The binder covers a patch of strands and loops on the Gem-associated protein 7 homolog of Schizosaccharomyces pombe. This surface mixes aliphatic side chains and a loop tryptophan with polar and charged groups.

Target sequence: MAENNKKSTAYIQRMRTLKFYQKMASARIPITVYLHDQREVKAEFGAIDSSESKLAVSNLQTDWGVINRAVIRTGDVVGIEYNLVQEEGEL

Starting nanobody (VHH) sequence: EVQLVESGGGLVQAGGSLRLFCAASGFTFSDSIMAWLRQAPGKRREWVATIYTDGKPNYADSVKDRFTISRDNAKNTVSLQMNSLKPEDTAIYFCARRDPDEVYDISNPKVYWGQGTQVTVSS

A model of the two together, with the target as the first chain:
Amino acid sequence: MAENNKKSTAYIQRMRTLKFYQKMASARIPITVYLHDQREVKAEFGAIDSSESKLAVSNLQTDWGVINRAVIRTGDVVGIEYNLVQEEGEL
Amino acid sequence: EVQLVESGGGLVQAGGSLRLFCAASGFTFSDSIMAWLRQAPGKRREWVATIYTDGKPNYADSVKDRFTISRDNAKNTVSLQMNSLKPEDTAIYFCARRDPDEVYDISNPKVYWGQGTQVTVSS
């Protein structure tokens, strides 16, 4: 029987990353999504796929209205700011 | 071809009510997220309300509790009941449909809209 009990450094780092995303999603953490054209868009973190090519968000605040759920390409994103403090205006 | 035709606009006194209608064709209406936007003279278009495929609405703060968005999937229509109208509600109101693509193009969103219907609220 092959034994695979020793976990690689890459595996450990991946599991830590997945736990971070799971915590952000469960708390619906407010985020600011920065775009290439210097725009910024507010939303709540939802999920990210395993290849980190797509980001699911909720309550996405756009000029065309609030989008309850959206999936966006991470290639369109310059950065994500996670707001880990209380947000008074969310509710 | 996507077509959105707004109607029901007109002149109304402050405190009054109007109901707007949007007739939709050229796409699978029941699978689309629909919205109302408005544009006052000299201002940029502003979002008013959205109705999702499951019928749940969302509203801009400025119209919350006064406006009601609804949809009729059998008639392919979206409506906007506007109560307690104020002069600042004066605008051209546009029905809009968001692109049904699963991945939202946040850099260049595809939004379809009609020609609009004028709402004028006199004091």

Every structure and outcome here reflects a computational prediction of the interface, and none was measured in a laboratory. Residues are numbered sequentially along each chain, not by an antibody scheme. Each variant was made by mutating the best binder so far, called the reference.

## Variant 1: R98Y, V103P, Y104W, S107Y

With R98Y, V103P, Y104W and S107Y in CDR3, the binder was predicted to bind slightly more tightly than the starting design. Neither design could be placed reliably on the target, so contacts could not explain the gain. Added aromatic surface and a stiffer loop may have helped, but no single mutation could be credited. All four were carried forward.

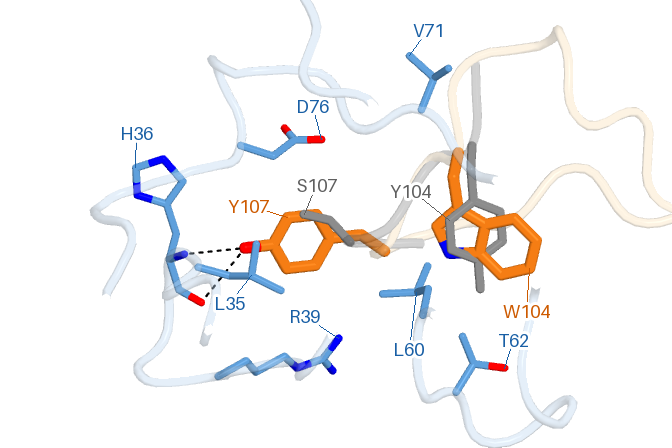
Y104W and S107Y near target L35, H36, L60, V71 and D76, with old side chains in gray, new ones in orange and target residues in blue. In every panel, a dashed line is a polar contact in that particular model; the description keeps to bonds found in a majority of the models.

## Variant 2: P100A

Following P100A in CDR3, the complex showed improved predicted binding, and the binder now had a well-defined position on the target. Binder A100 made no consistent target contact, so the effect was probably indirect. Proline restricts the backbone, and removing it here may have let the loop settle against the target. This variant became the reference.

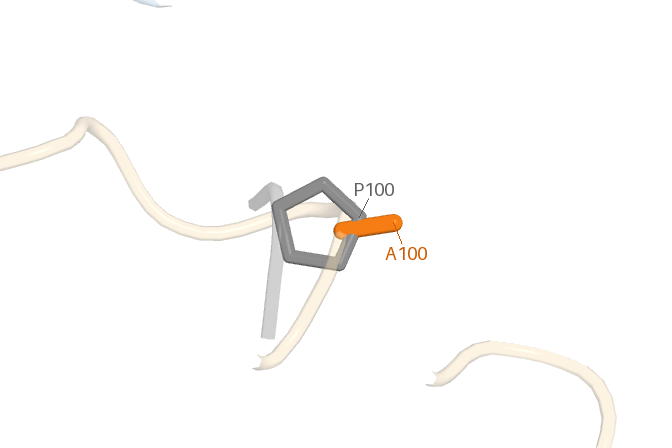
P100A, with the old binder laid onto the new pose and no target residue close enough to draw.

## Variant 3: T50H, Y52Q, P109W, V111F

When T50H, Y52Q, P109W and V111F were introduced, predicted binding was greatly weakened. In the reference, binder P109 and V111 rested against target W64, while binder T50 grazed target W64, G65 and V66. Binder Y52 hydrogen-bonded to the backbone of target V66 and lay against N68.

The variant had no dependable pose and was dropped. Larger side chains may have crowded this target loop, although their effect could not be separated from losing the tyrosine.

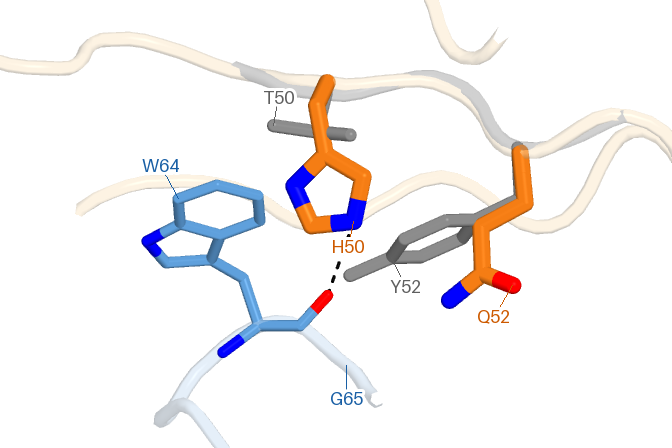
T50H and Y52Q beside target W64 and G65, with the old binder laid onto the new pose.

## Variant 4: Y52A, W104Y, Y107S, V111I

Due to Y52A, W104Y, Y107S and V111I, the modelled interaction was undermined. Binder W104 had lain against target L60, T62, W64 and I67, while binder Y52, Y107 and V111 had met target N68, D76 and W64, respectively. The new placement was too uncertain to interpret, but shrinking three aromatic residues plausibly removed useful packing surface. The reference was kept.

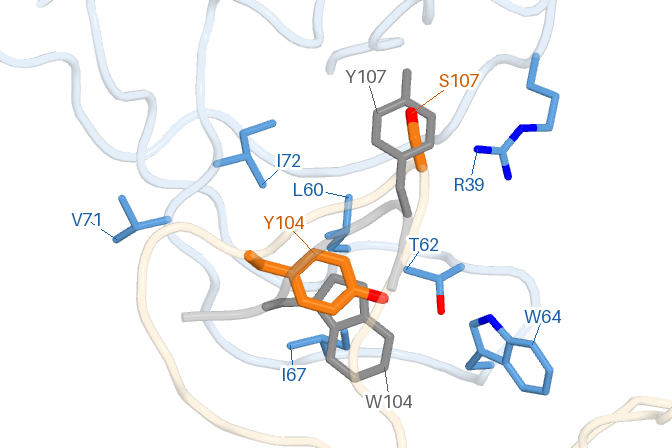
W104Y and Y107S near target R39, L60, T62, W64 and I67.

## Variant 5: Y52D, I106L

With Y52D in CDR2 and I106L in CDR3, the binder was predicted to bind far more tightly. Binder D52 hydrogen-bonded to target N68, where the tyrosine had only packed, and binder T50 took over the bond to the backbone of target V66. Binder N58 also gained packing against target V66 and a hydrogen bond to N68. The short aspartate may have let CDR2 sit closer while pairing with the target's amide.

Binder L106 kept the isoleucine's contacts with target L35 and I72, exchanged V41 for L60, and added a backbone hydrogen bond to target R39. Binder W104 lost touch with target T62 and W64. Either mutation could have driven the gain, and both entered the reference.

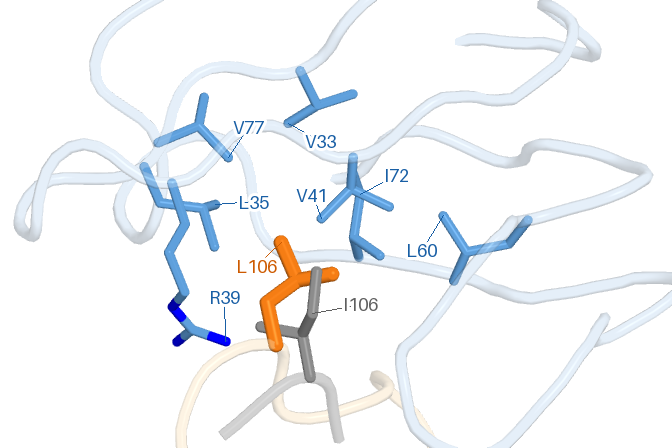
I106L among target L35, R39, V41, L60 and I72.

## Variant 6: P103I, Y107S

Following P103I and Y107S, the complex showed severely impaired predicted binding. Binder I103 retained the proline's contacts with target V71, I72 and R73 and also reached K54. Binder Y107 had covered target L35, H36, D37 and D76, hydrogen-bonding to the backbones of H36 and D76, whereas serine offered only a hydrogen bond to target R39.

Binder D105 gained a salt bridge to target R73 but approached the like charge of target D76. Losing the tyrosine seemed the likelier cause, though it was not isolated. Neither mutation was kept.

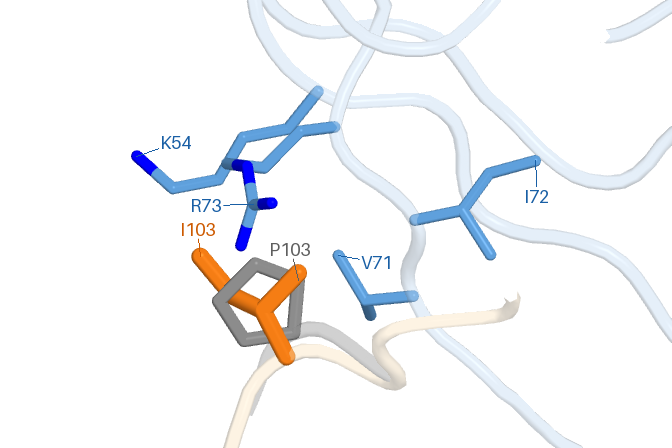
P103I against target K54, V71, I72 and R73.

## Variant 7: I33V

When I33V was introduced into CDR1, predicted binding was left essentially unchanged. The isoleucine had only brushed target I67, and the shorter valine made no lasting contact. Binder W104 traded target I67 for W64. Binder position 33 appeared peripheral enough to spare a methyl group, and the reference retained isoleucine.

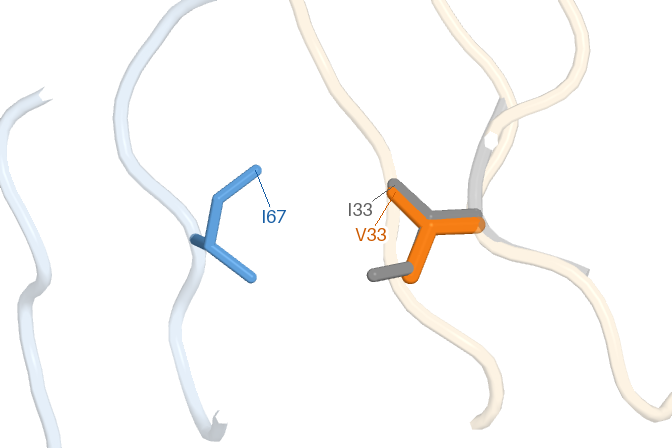
I33V beside target I67.

## Variant 8: D52L, N58I

Due to D52L and N58I in CDR2, the predicted interaction was badly undermined, and the binder's placement became uncertain. Both original residues had hydrogen-bonded to target N68, and binder N58 had also touched target V66. Aliphatic side chains cannot form those bonds, which suggested that target N68 needs polar partners. The variant was discarded.

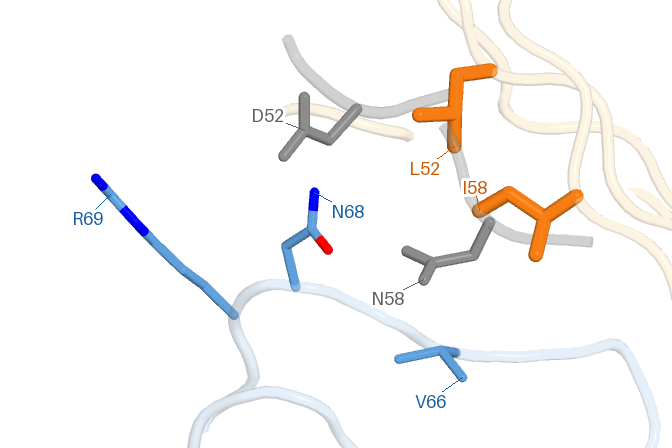
D52L and N58I near target V66, N68 and R69.

## Variant 9: Y107K

With Y107K alone, the binder was predicted to bind less tightly. Lysine merely skimmed target R39, giving up the tyrosine's packing and its bonds to the backbones of target H36 and D76. Binder W47 and E102 lost contact with target V66 and V71, respectively, and binder D105 neared the like-charged target D76.

Despite the acidic neighbours, a flexible positive side chain apparently could not replace a flat ring with a hydroxyl. The tyrosine stayed.

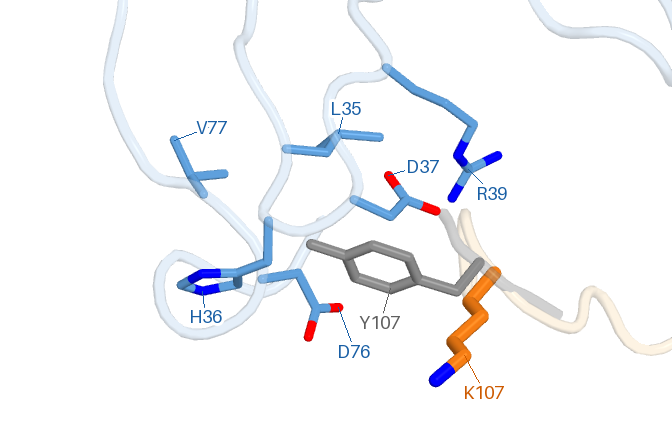
Y107K among target L35, H36, D37, R39 and D76.

## Variant 10: K56R, Y107S

Following K56R and Y107S, the modelled complex showed greatly impaired binding. In CDR2, binder R56 preserved the lysine's packing and backbone hydrogen bond with target N68. Binder S107 touched and hydrogen-bonded to target D76 but no longer covered L35, H36 or D37.

Binder W104 gained contacts, while binder L37, E102 and P103 lost packing. Since arginine behaved much like lysine, the serine was the more plausible culprit. The reference stood.

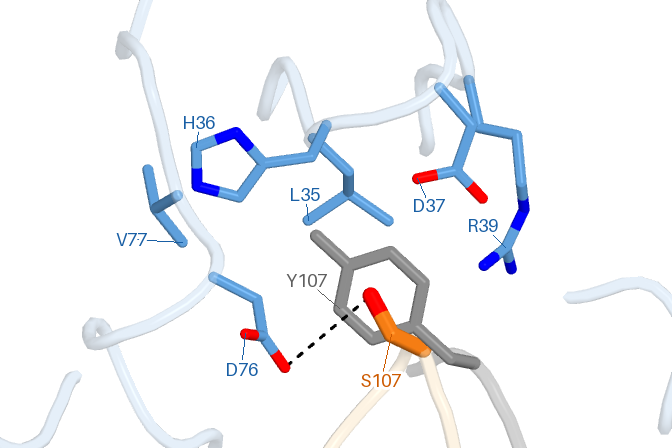
Y107S among target L35, H36, D37 and D76.

## Variant 11: W104F, Y107S

When W104F and Y107S were introduced, predicted binding was sharply weakened, leaving no trustworthy pose. Binder W104 had packed against target L60 and I67 while pairing its backbone with that of target V71. A smaller ring may have filled this space less well, but Y107S had already accompanied large losses, so the phenylalanine's own cost was unclear. Both mutations were dropped.

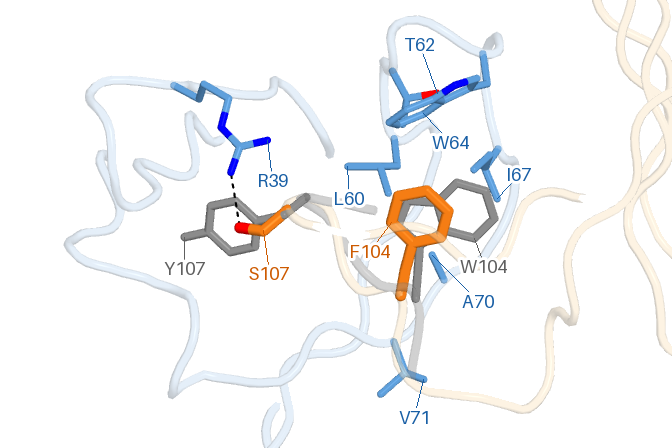
W104F and Y107S near target R39, L60, W64, I67 and V71.

## Variant 12: D52A, P103V, W104Y, L106I

Due to D52A, P103V, W104Y and L106I, the computed interaction was strongly undermined. Binder A52 touched target N68 without hydrogen-bonding to it. Binder T50 and N58 also lost their bonds to that loop, although binder T53 gained a bond to target N68.

In CDR3, V103 and Y104 touched more of the target than their predecessors, while I106 exchanged target L60 and I72 for V41. Broader contact was evidently not enough. Disruption of the CDR2 bonds was one possible cause among several, and the variant was set aside.

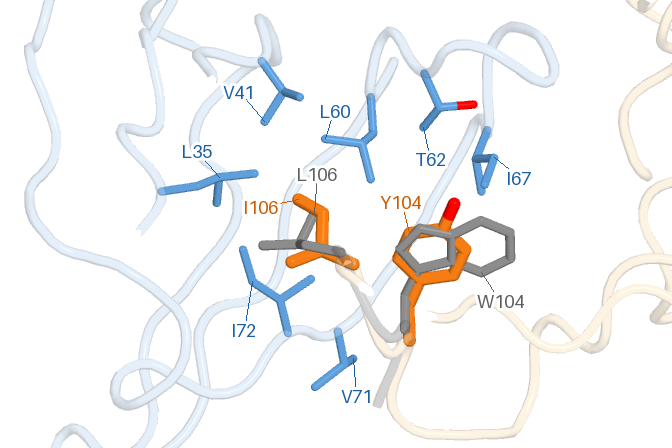
W104Y and L106I among target L35, V41, L60, I67 and I72.

## Variant 13: P109L

With P109L in CDR3, the binder was predicted to bind far less tightly. The proline had sat against target W64, whereas leucine found no stable contact. Binder T50 and D52 lost their hydrogen bonds, and binder W104 shifted from target L60 toward A70 and V71. These wider changes suggested that the proline both packed against the indole and held the loop in shape. It was retained.

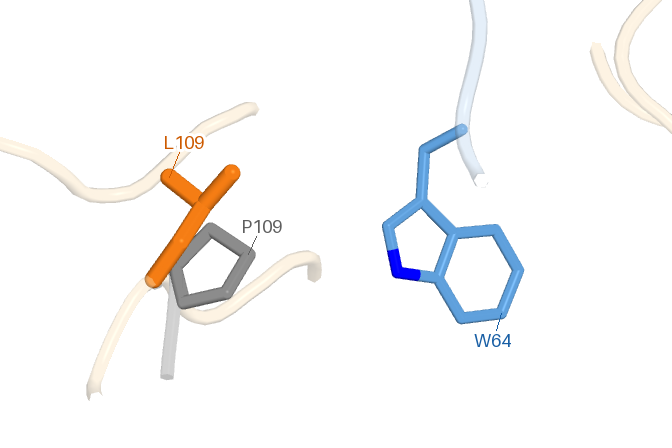
P109L beside target W64.

## Variant 14: K56R, P103V, W104Y, Y107S

Following K56R, P103V, W104Y and Y107S, the complex showed much poorer predicted binding and could not be modelled with confidence. The mutations altered the binder's contact with target N68 and a CDR3 stretch that had spanned target L60, V71 and D76. The loss matched other variants carrying Y107S but could not be assigned to one position. Nothing was carried forward.

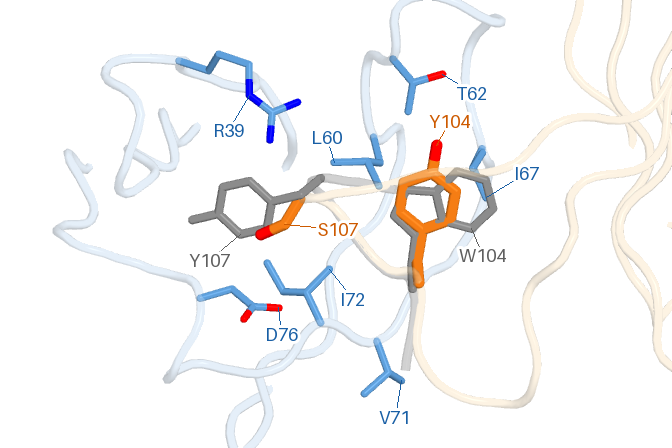
W104Y and Y107S near target R39, L60, I67, V71 and D76.

## Variant 15: K56H, Y107K

When K56H and Y107K were introduced, predicted binding was weakened. Binder H56 hydrogen-bonded to target N68 in place of the lysine's backbone bond and packing. Binder K107 leaned on target R39 and again abandoned the tyrosine's site. The outcome resembled that of Y107K alone, suggesting that histidine made little difference. The reference was unchanged.

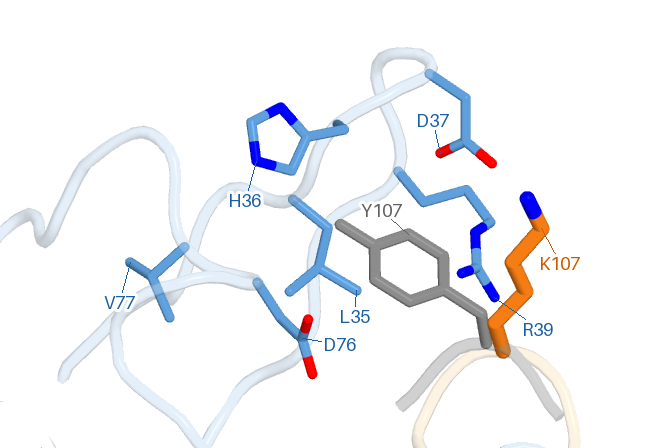
Y107K near target L35, H36, D37, R39 and D76.

## Variant 16: D99P

Due to D99P in CDR3, the predicted interaction was reinforced. Neither aspartate nor proline consistently touched the target. Binder W104 regained contact with target W64, but that had also happened with I33V without benefit, so contacts alone did not explain the gain. Proline may have steadied the loop in its bound shape. The mutation was kept.

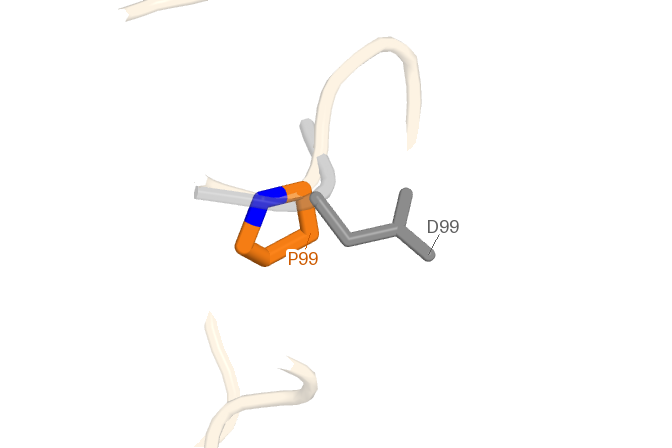
D99P, with no target residue close enough to draw.

## The final design and what the predictions favor

Variant 16 was the best design, with a confidently modelled interface and far better predicted binding than the start. It carried Y52D, R98Y, D99P, P100A, V103P, Y104W, I106L and S107Y.

Final sequence: EVQLVESGGGLVQAGGSLRLFCAASGFTFSDSIMAWLRQAPGKRREWVATIDTDGKPNYADSVKDRFTISRDNAKNTVSLQMNSLKPEDTAIYFCARYPADEPWDLYNPKVYWGQGTQVTVSS

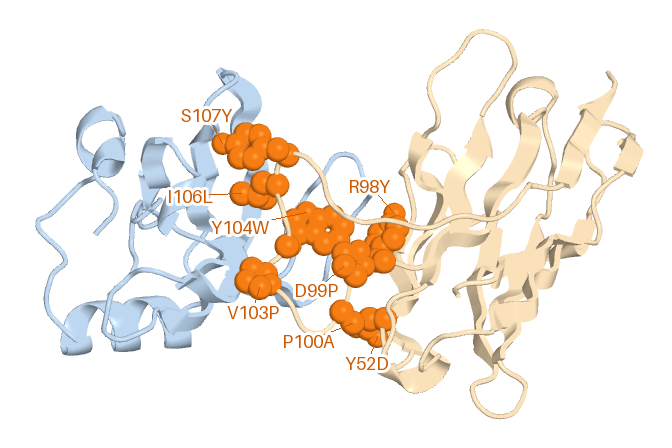
The final complex, with the target in pale blue, the binder in pale orange and side chains that differ from the start as orange spheres.

The predictions favor a hydrophobic enclosure for target W64, built here from binder framework residues L37, W47 and W113 and CDR3 residues Y98, W104, P109 and V111. Beside it, they favor compact polar side chains in CDR2, with T50 bonding to the backbone of target V66, and D52 and N58 to target N68.

Along the target's strands, they favor nonpolar packing from binder P103, W104 and L106, supported by backbone hydrogen bonds, although none of these positions was varied alone. Tyrosine is preferred at binder position 107, where it covered target L35 and bonded to the backbones of target H36 and D76. Away from the contacts, binder P99 and A100 are favored, probably for loop shape.

The predictions argue most directly against lysine at binder position 107 and leucine at 109. From combined mutations, they also discourage serine at 107, smaller rings at 104, aliphatic replacements for binder D52 and N58, and extra bulk around target W64.